# Fitting a minibinder to a bacterial DUF2442 domain

A phenylalanine on one of the target's helices marks this binding site, offering an aromatic surface close to the exposed backbone of a strand. The target is a bacterial DUF2442 domain-containing protein, possibly just one domain of it, and the binder is a 77-residue miniprotein. All structures and binding effects here are inferred by computation, not observed.

Target sequence: MNIIKRVKPLPNFQIELTYSDGEAILVDFKPVIAQGGVFSRLSDPDLFNQVKAGGDGRYIEWPNGVDFCADALRRQAEQKV

Starting binder: SIIFAFQAEIKIGGKEREVRGYLTKNGFRFVNYPDDKERTAKSIEEAIEFLERILPYVPEKKKEVIEDVIKILKAKL

This is the structural model for those sequences.
């Protein structure tokens, strides 16, 4: 079970996620923002930078309700190889 | 790569359940509590049906997110 221990928003709509096993991944959210609607709101840096871990590290979330589960984010990073 | 994803706790009959889903270029995948099994929707229509089925039960904060996901999926039909 993947648990996120640290969430670090970075420039250019990227987020560094550190998992409980010590591994860190970098996720680019520009494709998400491009989806439009509620997701395009993340293009506002003030909103984007409010990302935090929720559910004791089971997902990340923003105040507007957008979230991504820890498993999906890690699976994406592993498939880039 | 993941195009979008969501997690929501839904409440049906006083029981809370965690639902997760995500869209990739390989299809829409979702996990239903309580068995927590992951499965891939056979079609965009099946993914929409799932999301529409859970929509009345999601917290108000999450309704806009799920509605936008449905709109994105319908645009792909």
């Amino acid at each position: 079970m993947n648990i996120i221990k640290r969430v670090k928003p970075l420039p250019n709509f990227q987020i560094e996620l550190t998992y409980s096993d010590g591994e860190a991944i970098l996720v680019d959210f520009k494709p998400v923002i491009a989806q439009g609607g509620v997701f395009s709101r993340l293009s506002d840096p003030d909103l984007f930078n409010q990302v935090k871990a929720g559910g004791d590290g089971r997902y990340i979330e923003w105040p507007n309700g957008v979230d991504f589960c820890a498993d999906a984010l890690r699976r994406q990073a592993e498939q880039k190889v | 790569s993941i195009i979008f994803a969501f997690q929501a706790e839904i409440k049906i009959g006083g029981k809370e359940r965690e639902v997760r889903g995500y869209l990739t270029k390989n299809g829409f995948r979702f996990v239903n509590y309580p068995d927590d099994k992951e499965r891939t929707a056979k079609s965009i229509e099946e993914a929409i049906e799932f999301l529409e089925r859970i929509l009345p039960y999601v917290p108000e904060k999450k309704k806009e997110v799920i509605e936008d996901v449905i709109k994105i999926l319908k645009a792909k039909l």

That phenylalanine is target Phe39, which faces the binder's second helix. The binder's first strand runs beside target Asp67, Phe68 and Cys69. Each trial alters the parent sequence, meaning the best design so far. Changes always refer to binder residues.

## The strand edge and the helix face

Trial 1 makes I3M and A5S. Binder Ile3, in the opening loop, rests against target Gln35, while Ala5, on the first strand, touches target Phe68. Modelled in complex with the target, the variant is seemingly a stronger binder, and both changes are kept. Met3 forms a backbone hydrogen bond with target Gln35. Ser5 retains the Phe68 contact and hydrogen-bonds to the backbone of target Cys69. A small hydroxyl plausibly suits this strand edge, though the changes share the credit.

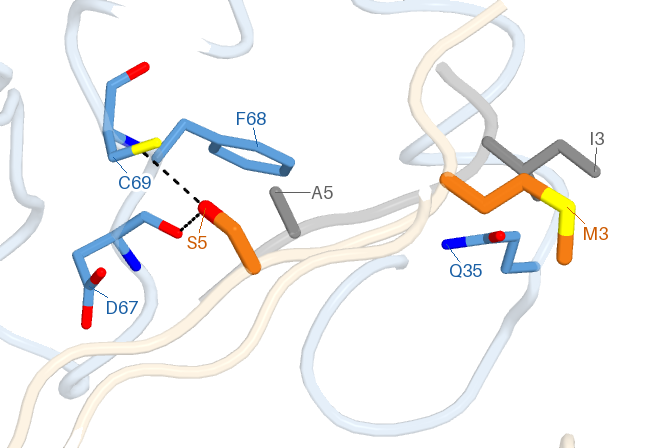
I3M and A5S beside target Gln35, Asp67, Phe68 and Cys69, with old side chains gray, new ones orange and target residues blue. These views use one predicted model apiece and draw its polar contacts as dashes; a bond that most other predictions lack is treated as absent in the text.

Trial 2 makes Q7N and V69Y. Binder Gln7 touches target Tyr59 and bonds through its backbone to Asp67; Val69, on the second helix, meets target Phe39. The pair is flagged as probably far tighter in predicted binding, and joins the parent sequence. Asn7 preserves the old contacts and adds a hydrogen bond to Asp67, while Tyr69 lies against Phe39. The shorter amide may be better placed, and the ring may cover Phe39 more fully.

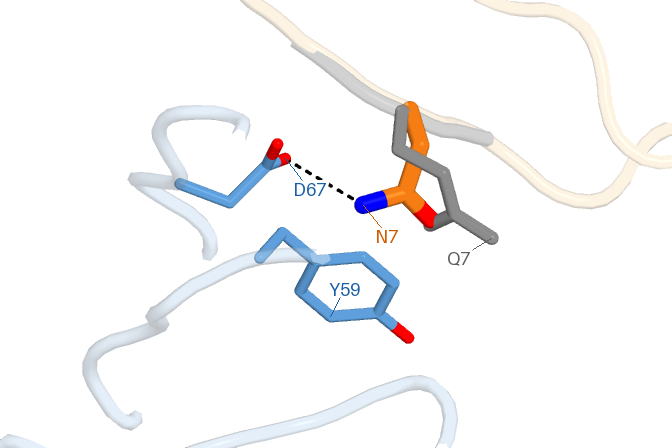
Q7N with target Tyr59 and Asp67.

## Around target Val38 and Gly65

Trial 3 makes E64Y and V65Y on the second helix. Binder Glu64 touches target Val38 and forms a salt bridge with Arg41; Val65 nestles against target Val38, Gly65 and Val66. Predicted affinity is severely compromised, and the parent sequence stays. No reliable bound arrangement emerges. Tyrosine removes the charge facing Arg41 and may be too bulky in place of Val65.

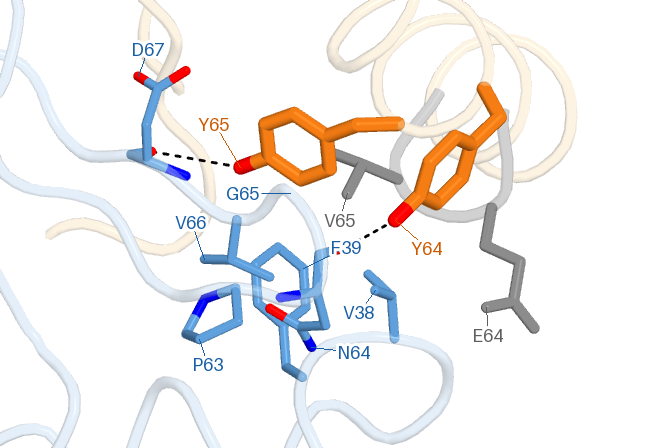
E64Y and V65Y with target Val38, Phe39 and the stretch from Pro63 to Asp67.

Trial 4 makes S5L and E64W, replacing the serine that bonds to target Cys69 and the glutamate paired with target Arg41. The modelled variant appears to be a much weaker binder and is dropped. Its placement is too uncertain to read contacts from, but neither hydrophobic replacement could reproduce those polar side-chain interactions.

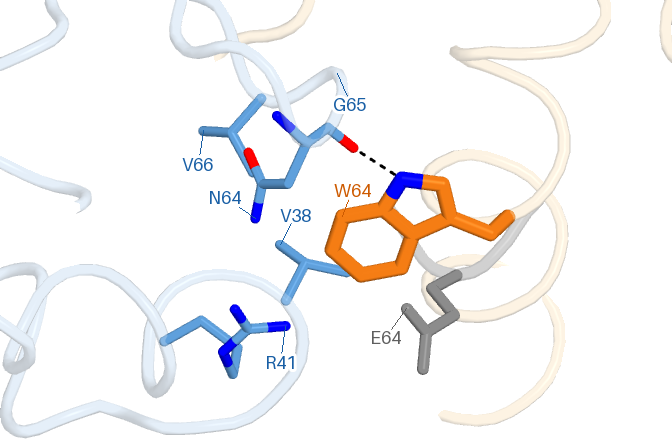
E64W near target Val38, Arg41 and Gly65.

Trial 5 makes K62R and Y69R. Binder Lys62, on the second helix, touches target Gly65, bonds to its backbone and pairs with Asp67; Tyr69 covers target Phe39. The prediction flags much looser binding, so neither change is kept. Arg62 adds a salt bridge to target Glu61, and Arg69 reaches the Asp67 backbone while still touching Phe39. However, the binder shifts, and its Met3 loses the contacts it has in the parent sequence with target Val32, Phe68 and Gln76. The new polar links apparently do not repay that disturbance.

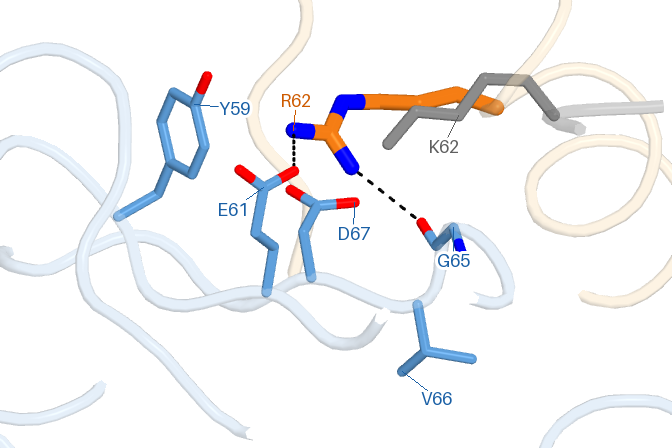
K62R with target Tyr59, Glu61, Gly65 and Asp67.

## Target Phe39 and the neighbouring surfaces

Trial 6 makes Y69R and I72D, at helix positions that both contact target Phe39. Computed affinity falls sharply, and the variant is set aside. Arg69 still meets the ring, but Asp72 finds no stable partner, and binder Met3 loses the same contacts as before. A short, charged side chain is probably a poor cover for an aromatic surface.

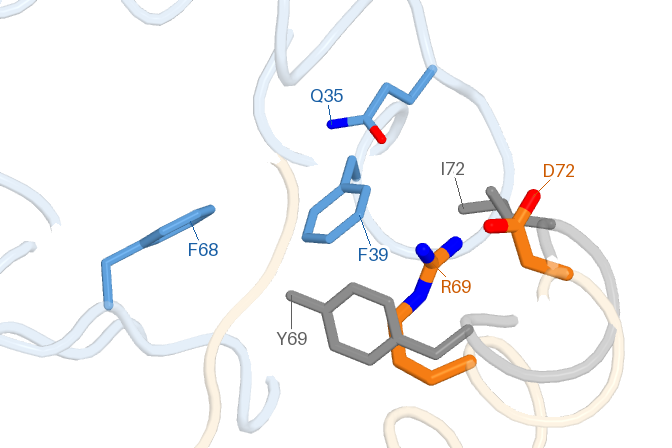
Y69R and I72D with target Gln35, Phe39 and Phe68.

Trial 7 makes V65H and Y69P, replacing the valine beside target Gly65 and the tyrosine against target Phe39. In the model this is a far weaker binder, and the parent sequence stands. His65 keeps the valine's contacts and bonds to the backbone of target Asn64, but Pro69 makes no lasting contact and the binder moves. Proline lacks the backbone hydrogen that a helix uses, so it may also distort this segment.

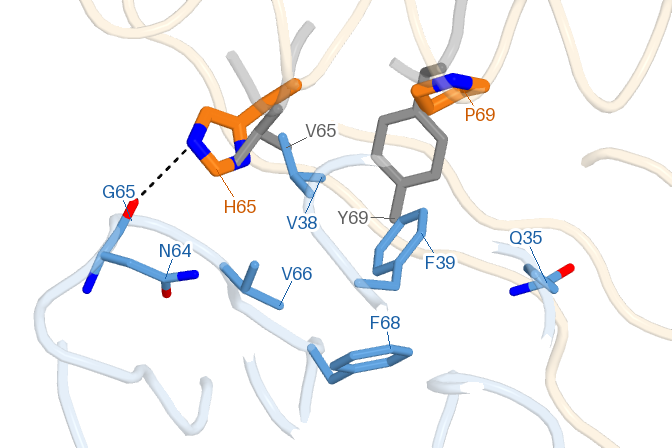
V65H and Y69P with target Val38, Phe39, Asn64 and Gly65.

Trial 8 makes N7V and I72L. Binder Asn7 touches target Tyr59 and bonds to Asp67, while Ile72 leans on target Phe39. Binding is expected to be much looser, and both changes are discarded. Val7 keeps the Tyr59 contact and backbone bond but loses the side-chain bond, and Leu72 only grazes Phe39. The binder shifts and its Met3 contacts are disrupted, suggesting that hydrophobic character alone is not enough at one or both positions.

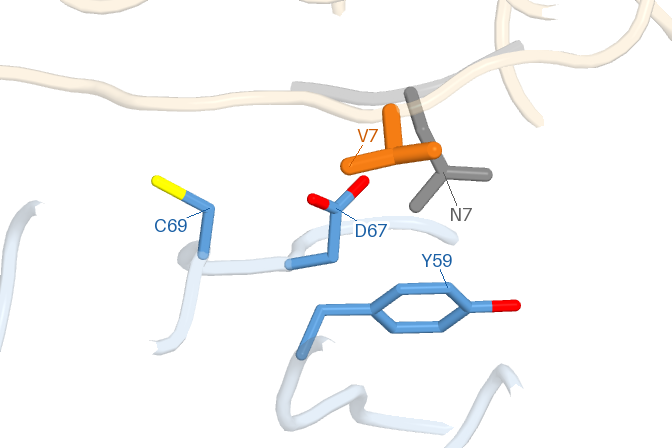
N7V with target Tyr59, Asp67 and Cys69.

Trial 9 makes M3E and Y69R. Binder Met3 lies against target Val32, Phe68 and Gln76, with a backbone bond to Gln35; Tyr69 meets target Phe39. Predicted affinity is heavily compromised, leaving the parent sequence in place. Glu3 retains only the backbone bond, and binder Ile2 takes up contact with target Phe29, Val32 and Phe68. Arg69 touches Phe39 and bonds to target Gln35. The largely nonpolar patch that held methionine probably disfavors a carboxylate.

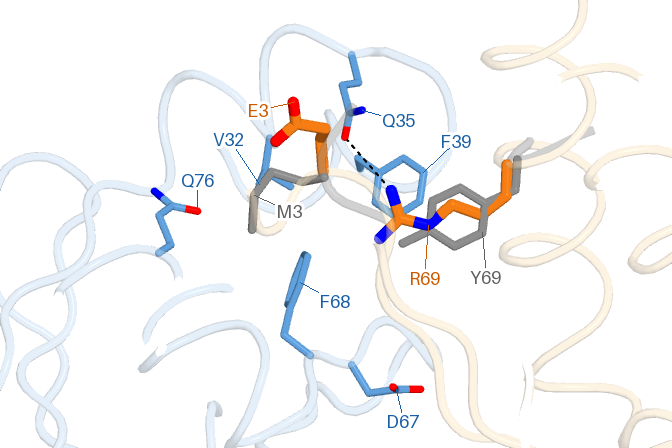
M3E and Y69R with target Val32, Gln35, Phe39, Phe68 and Gln76.

Trial 10 makes S5Y and V65Y, where the binder's serine meets target Phe68 and Cys69 and its valine meets target Val38, Gly65 and Val66. The modelled variant is seemingly a far weaker binder and is not retained. It has no dependable docking position. Both changes put rings where small residues sat close to the target, making crowding a reasonable guess.

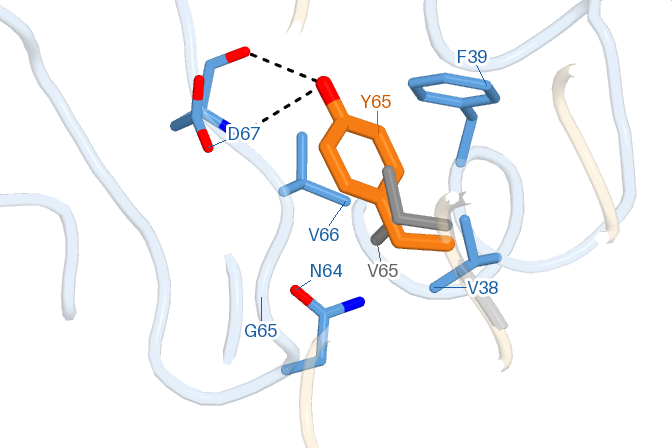
V65Y with target Val38, Phe39, Gly65 and Val66.

Trial 11 makes S5V and Y69W, at the serine bonded to target Cys69 and the tyrosine touching target Phe39. The pair is flagged as probably much looser in the model and is rejected. Trp69 reaches target Gln35 as well as Phe39, but Val5 has no steady contact, and binder Met3 loses target Val32 and its Gln35 bond. The missing hydroxyl may matter, so this is no clean test of tryptophan.

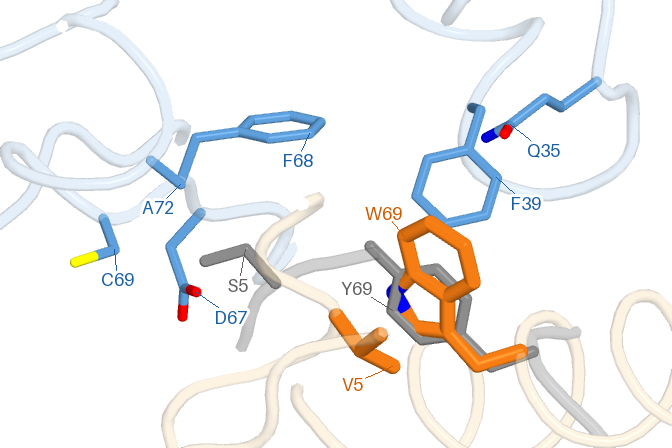
S5V and Y69W with target Gln35, Phe39, Phe68 and Cys69.

Trial 12 makes V65F and Y69E, replacing the helix residues that face target Gly65 and Phe39, respectively. Computed affinity drops steeply, and the parent sequence remains. The complex cannot be modelled with confidence, as in both trials with V65Y. A six-membered ring may not fit at binder position 65, although a negative charge beside Phe39 could also contribute.

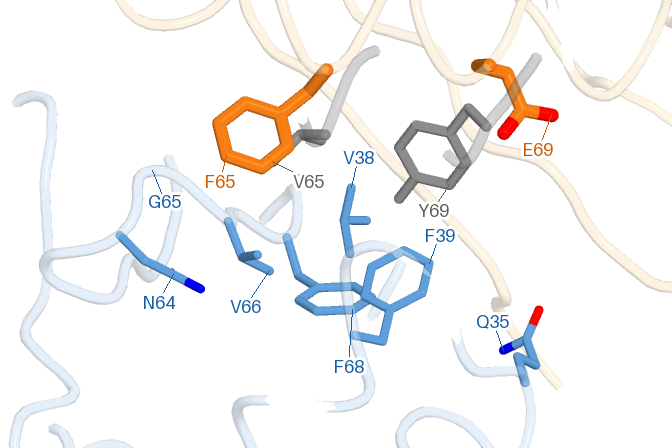
V65F and Y69E with target Val38, Phe39, Gly65 and Val66.

Trial 13 makes K61T and Y69L. Binder Lys61, on the second helix, only brushes target Glu61, Pro63, Asn64 and Gly65; Tyr69 rests on target Phe39. This variant models as a much weaker binder and is left behind. Thr61 remains peripheral and Leu69 touches Phe39, yet binder Met3 leaves target Val32, Phe68 and Gln76. Since position 61 contributes little contact, losing tyrosine is the likelier cause.

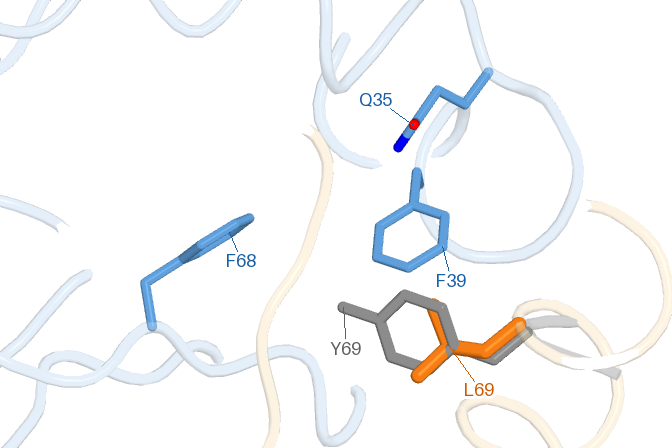
Y69L with target Gln35, Phe39 and Phe68.

Trial 14 makes I2L and Y69L. Binder Ile2, in the opening loop, just skims target Gln35, while Tyr69 contacts target Phe39. Predicted binding is far looser, and neither change carries forward. Leu69 stays on Phe39, and Leu2 settles against target Phe68, Ala72 and Leu73, with a backbone bond to Gln76. These gains come as binder Met3 loses its side-chain contacts, so the neighbouring loop residues may compete for the same surface.

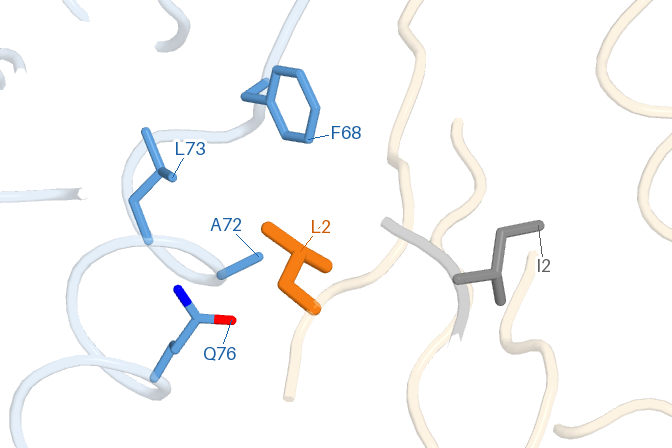
I2L with target Phe68, Ala72, Leu73 and Gln76, with the old binder overlaid on the new pose.

## Around target Asp67

Trial 15 makes S5H and K62R. Binder Ser5 touches target Phe68 and bonds to Cys69, while Lys62 engages target Gly65 and Asp67. Expected affinity is greatly reduced, so the parent sequence holds. His5 keeps the serine's partners and adds hydrogen bonding to Asp67, and Arg62 again reaches target Glu61. Binder Asn7 loses target Tyr59, but the contacts do not readily explain so large a decline.

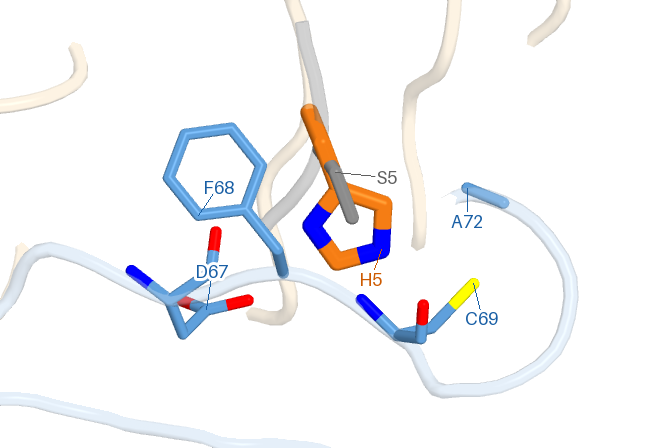
S5H with target Asp67, Phe68, Cys69 and Ala72.

Trial 16 makes N7Y and Y69L, replacing the asparagine beside target Tyr59 and Asp67 and the tyrosine against target Phe39. The modelled variant seems a far weaker binder and is not adopted. Tyr7 keeps the Tyr59 contact and backbone bond but, like valine, lacks the side-chain bond to Asp67. Leu69 touches Phe39, and binder Met3 again loses its side-chain contacts. Either loss could contribute.

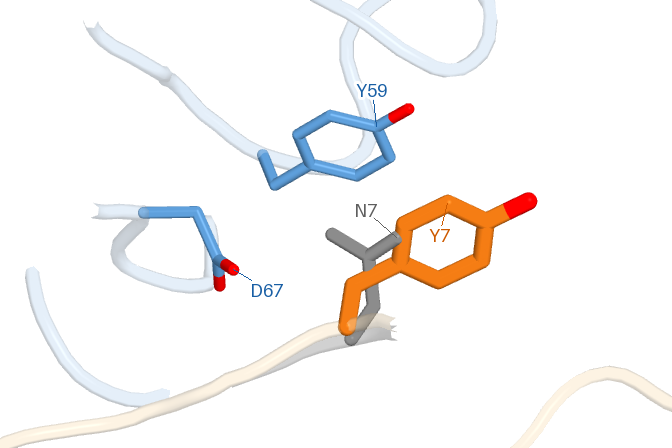
N7Y with target Tyr59 and Asp67.

Trial 17 makes F6H and Y69M. Binder Phe6, on the first strand, hardly meets target Asp67, and Tyr69 covers target Phe39. The prediction flags much looser binding, and the parent sequence is unchanged. His6 gains a backbone bond to Asp67 and Met69 reaches Phe39, while binder Met3 loses target Val32. A flexible chain may replace the ring poorly, though F6H could also disturb the binder's own fold.

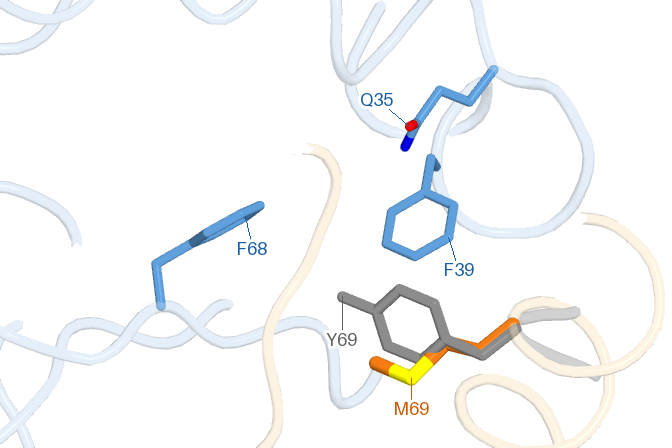
Y69M with target Gln35, Phe39 and Phe68.

## The whole interface

The best design comes from trial 2 and carries I3M, A5S, Q7N and V69Y. It is predicted to bind far better than the starting design, with a confidently modelled interface.

Final binder: SIMFSFNAEIKIGGKEREVRGYLTKNGFRFVNYPDDKERTAKSIEEAIEFLERILPYVPEKKKEVIEDYIKILKAKL

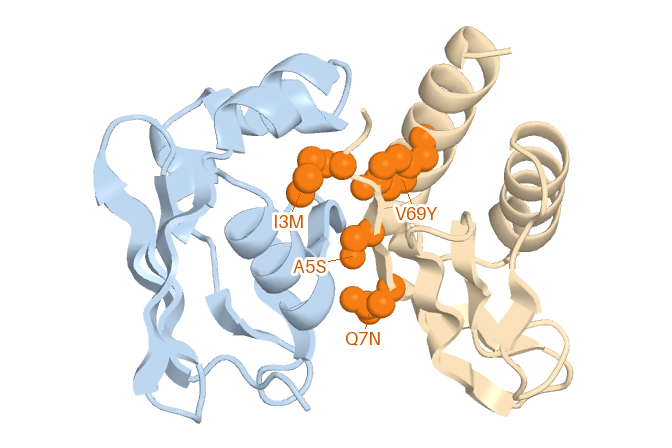
The final complex, with the target pale blue, the binder pale orange and side chains that differ from the start shown as orange spheres.

Because every trial pairs changes, preferences at single positions remain inferences. Along the target's Asp67 to Cys69 strand, the predictions favor compact polar binder residues: serine at position 5 and asparagine at 7. They favor methionine at binder position 3 against target Val32, Phe68 and Gln76, contacts that many of the poorer variants lose.

On the binder's helix, the predictions favor Tyr69 and Ile72 over target Phe39, and a small hydrophobic Val65 against target Val38, Gly65 and Val66. Binder Lys62 and Glu64 supply complementary charges for target Asp67 and Arg41, while binder Asp68, never varied, bonds to the backbone of target Val38.

The predictions argue against bulky residues at binder positions 5, 64 and 65, acidic residues at 3, 69 and 72, and proline at 69. They also discourage trading the established nonpolar contacts for extra hydrogen bonds or salt bridges.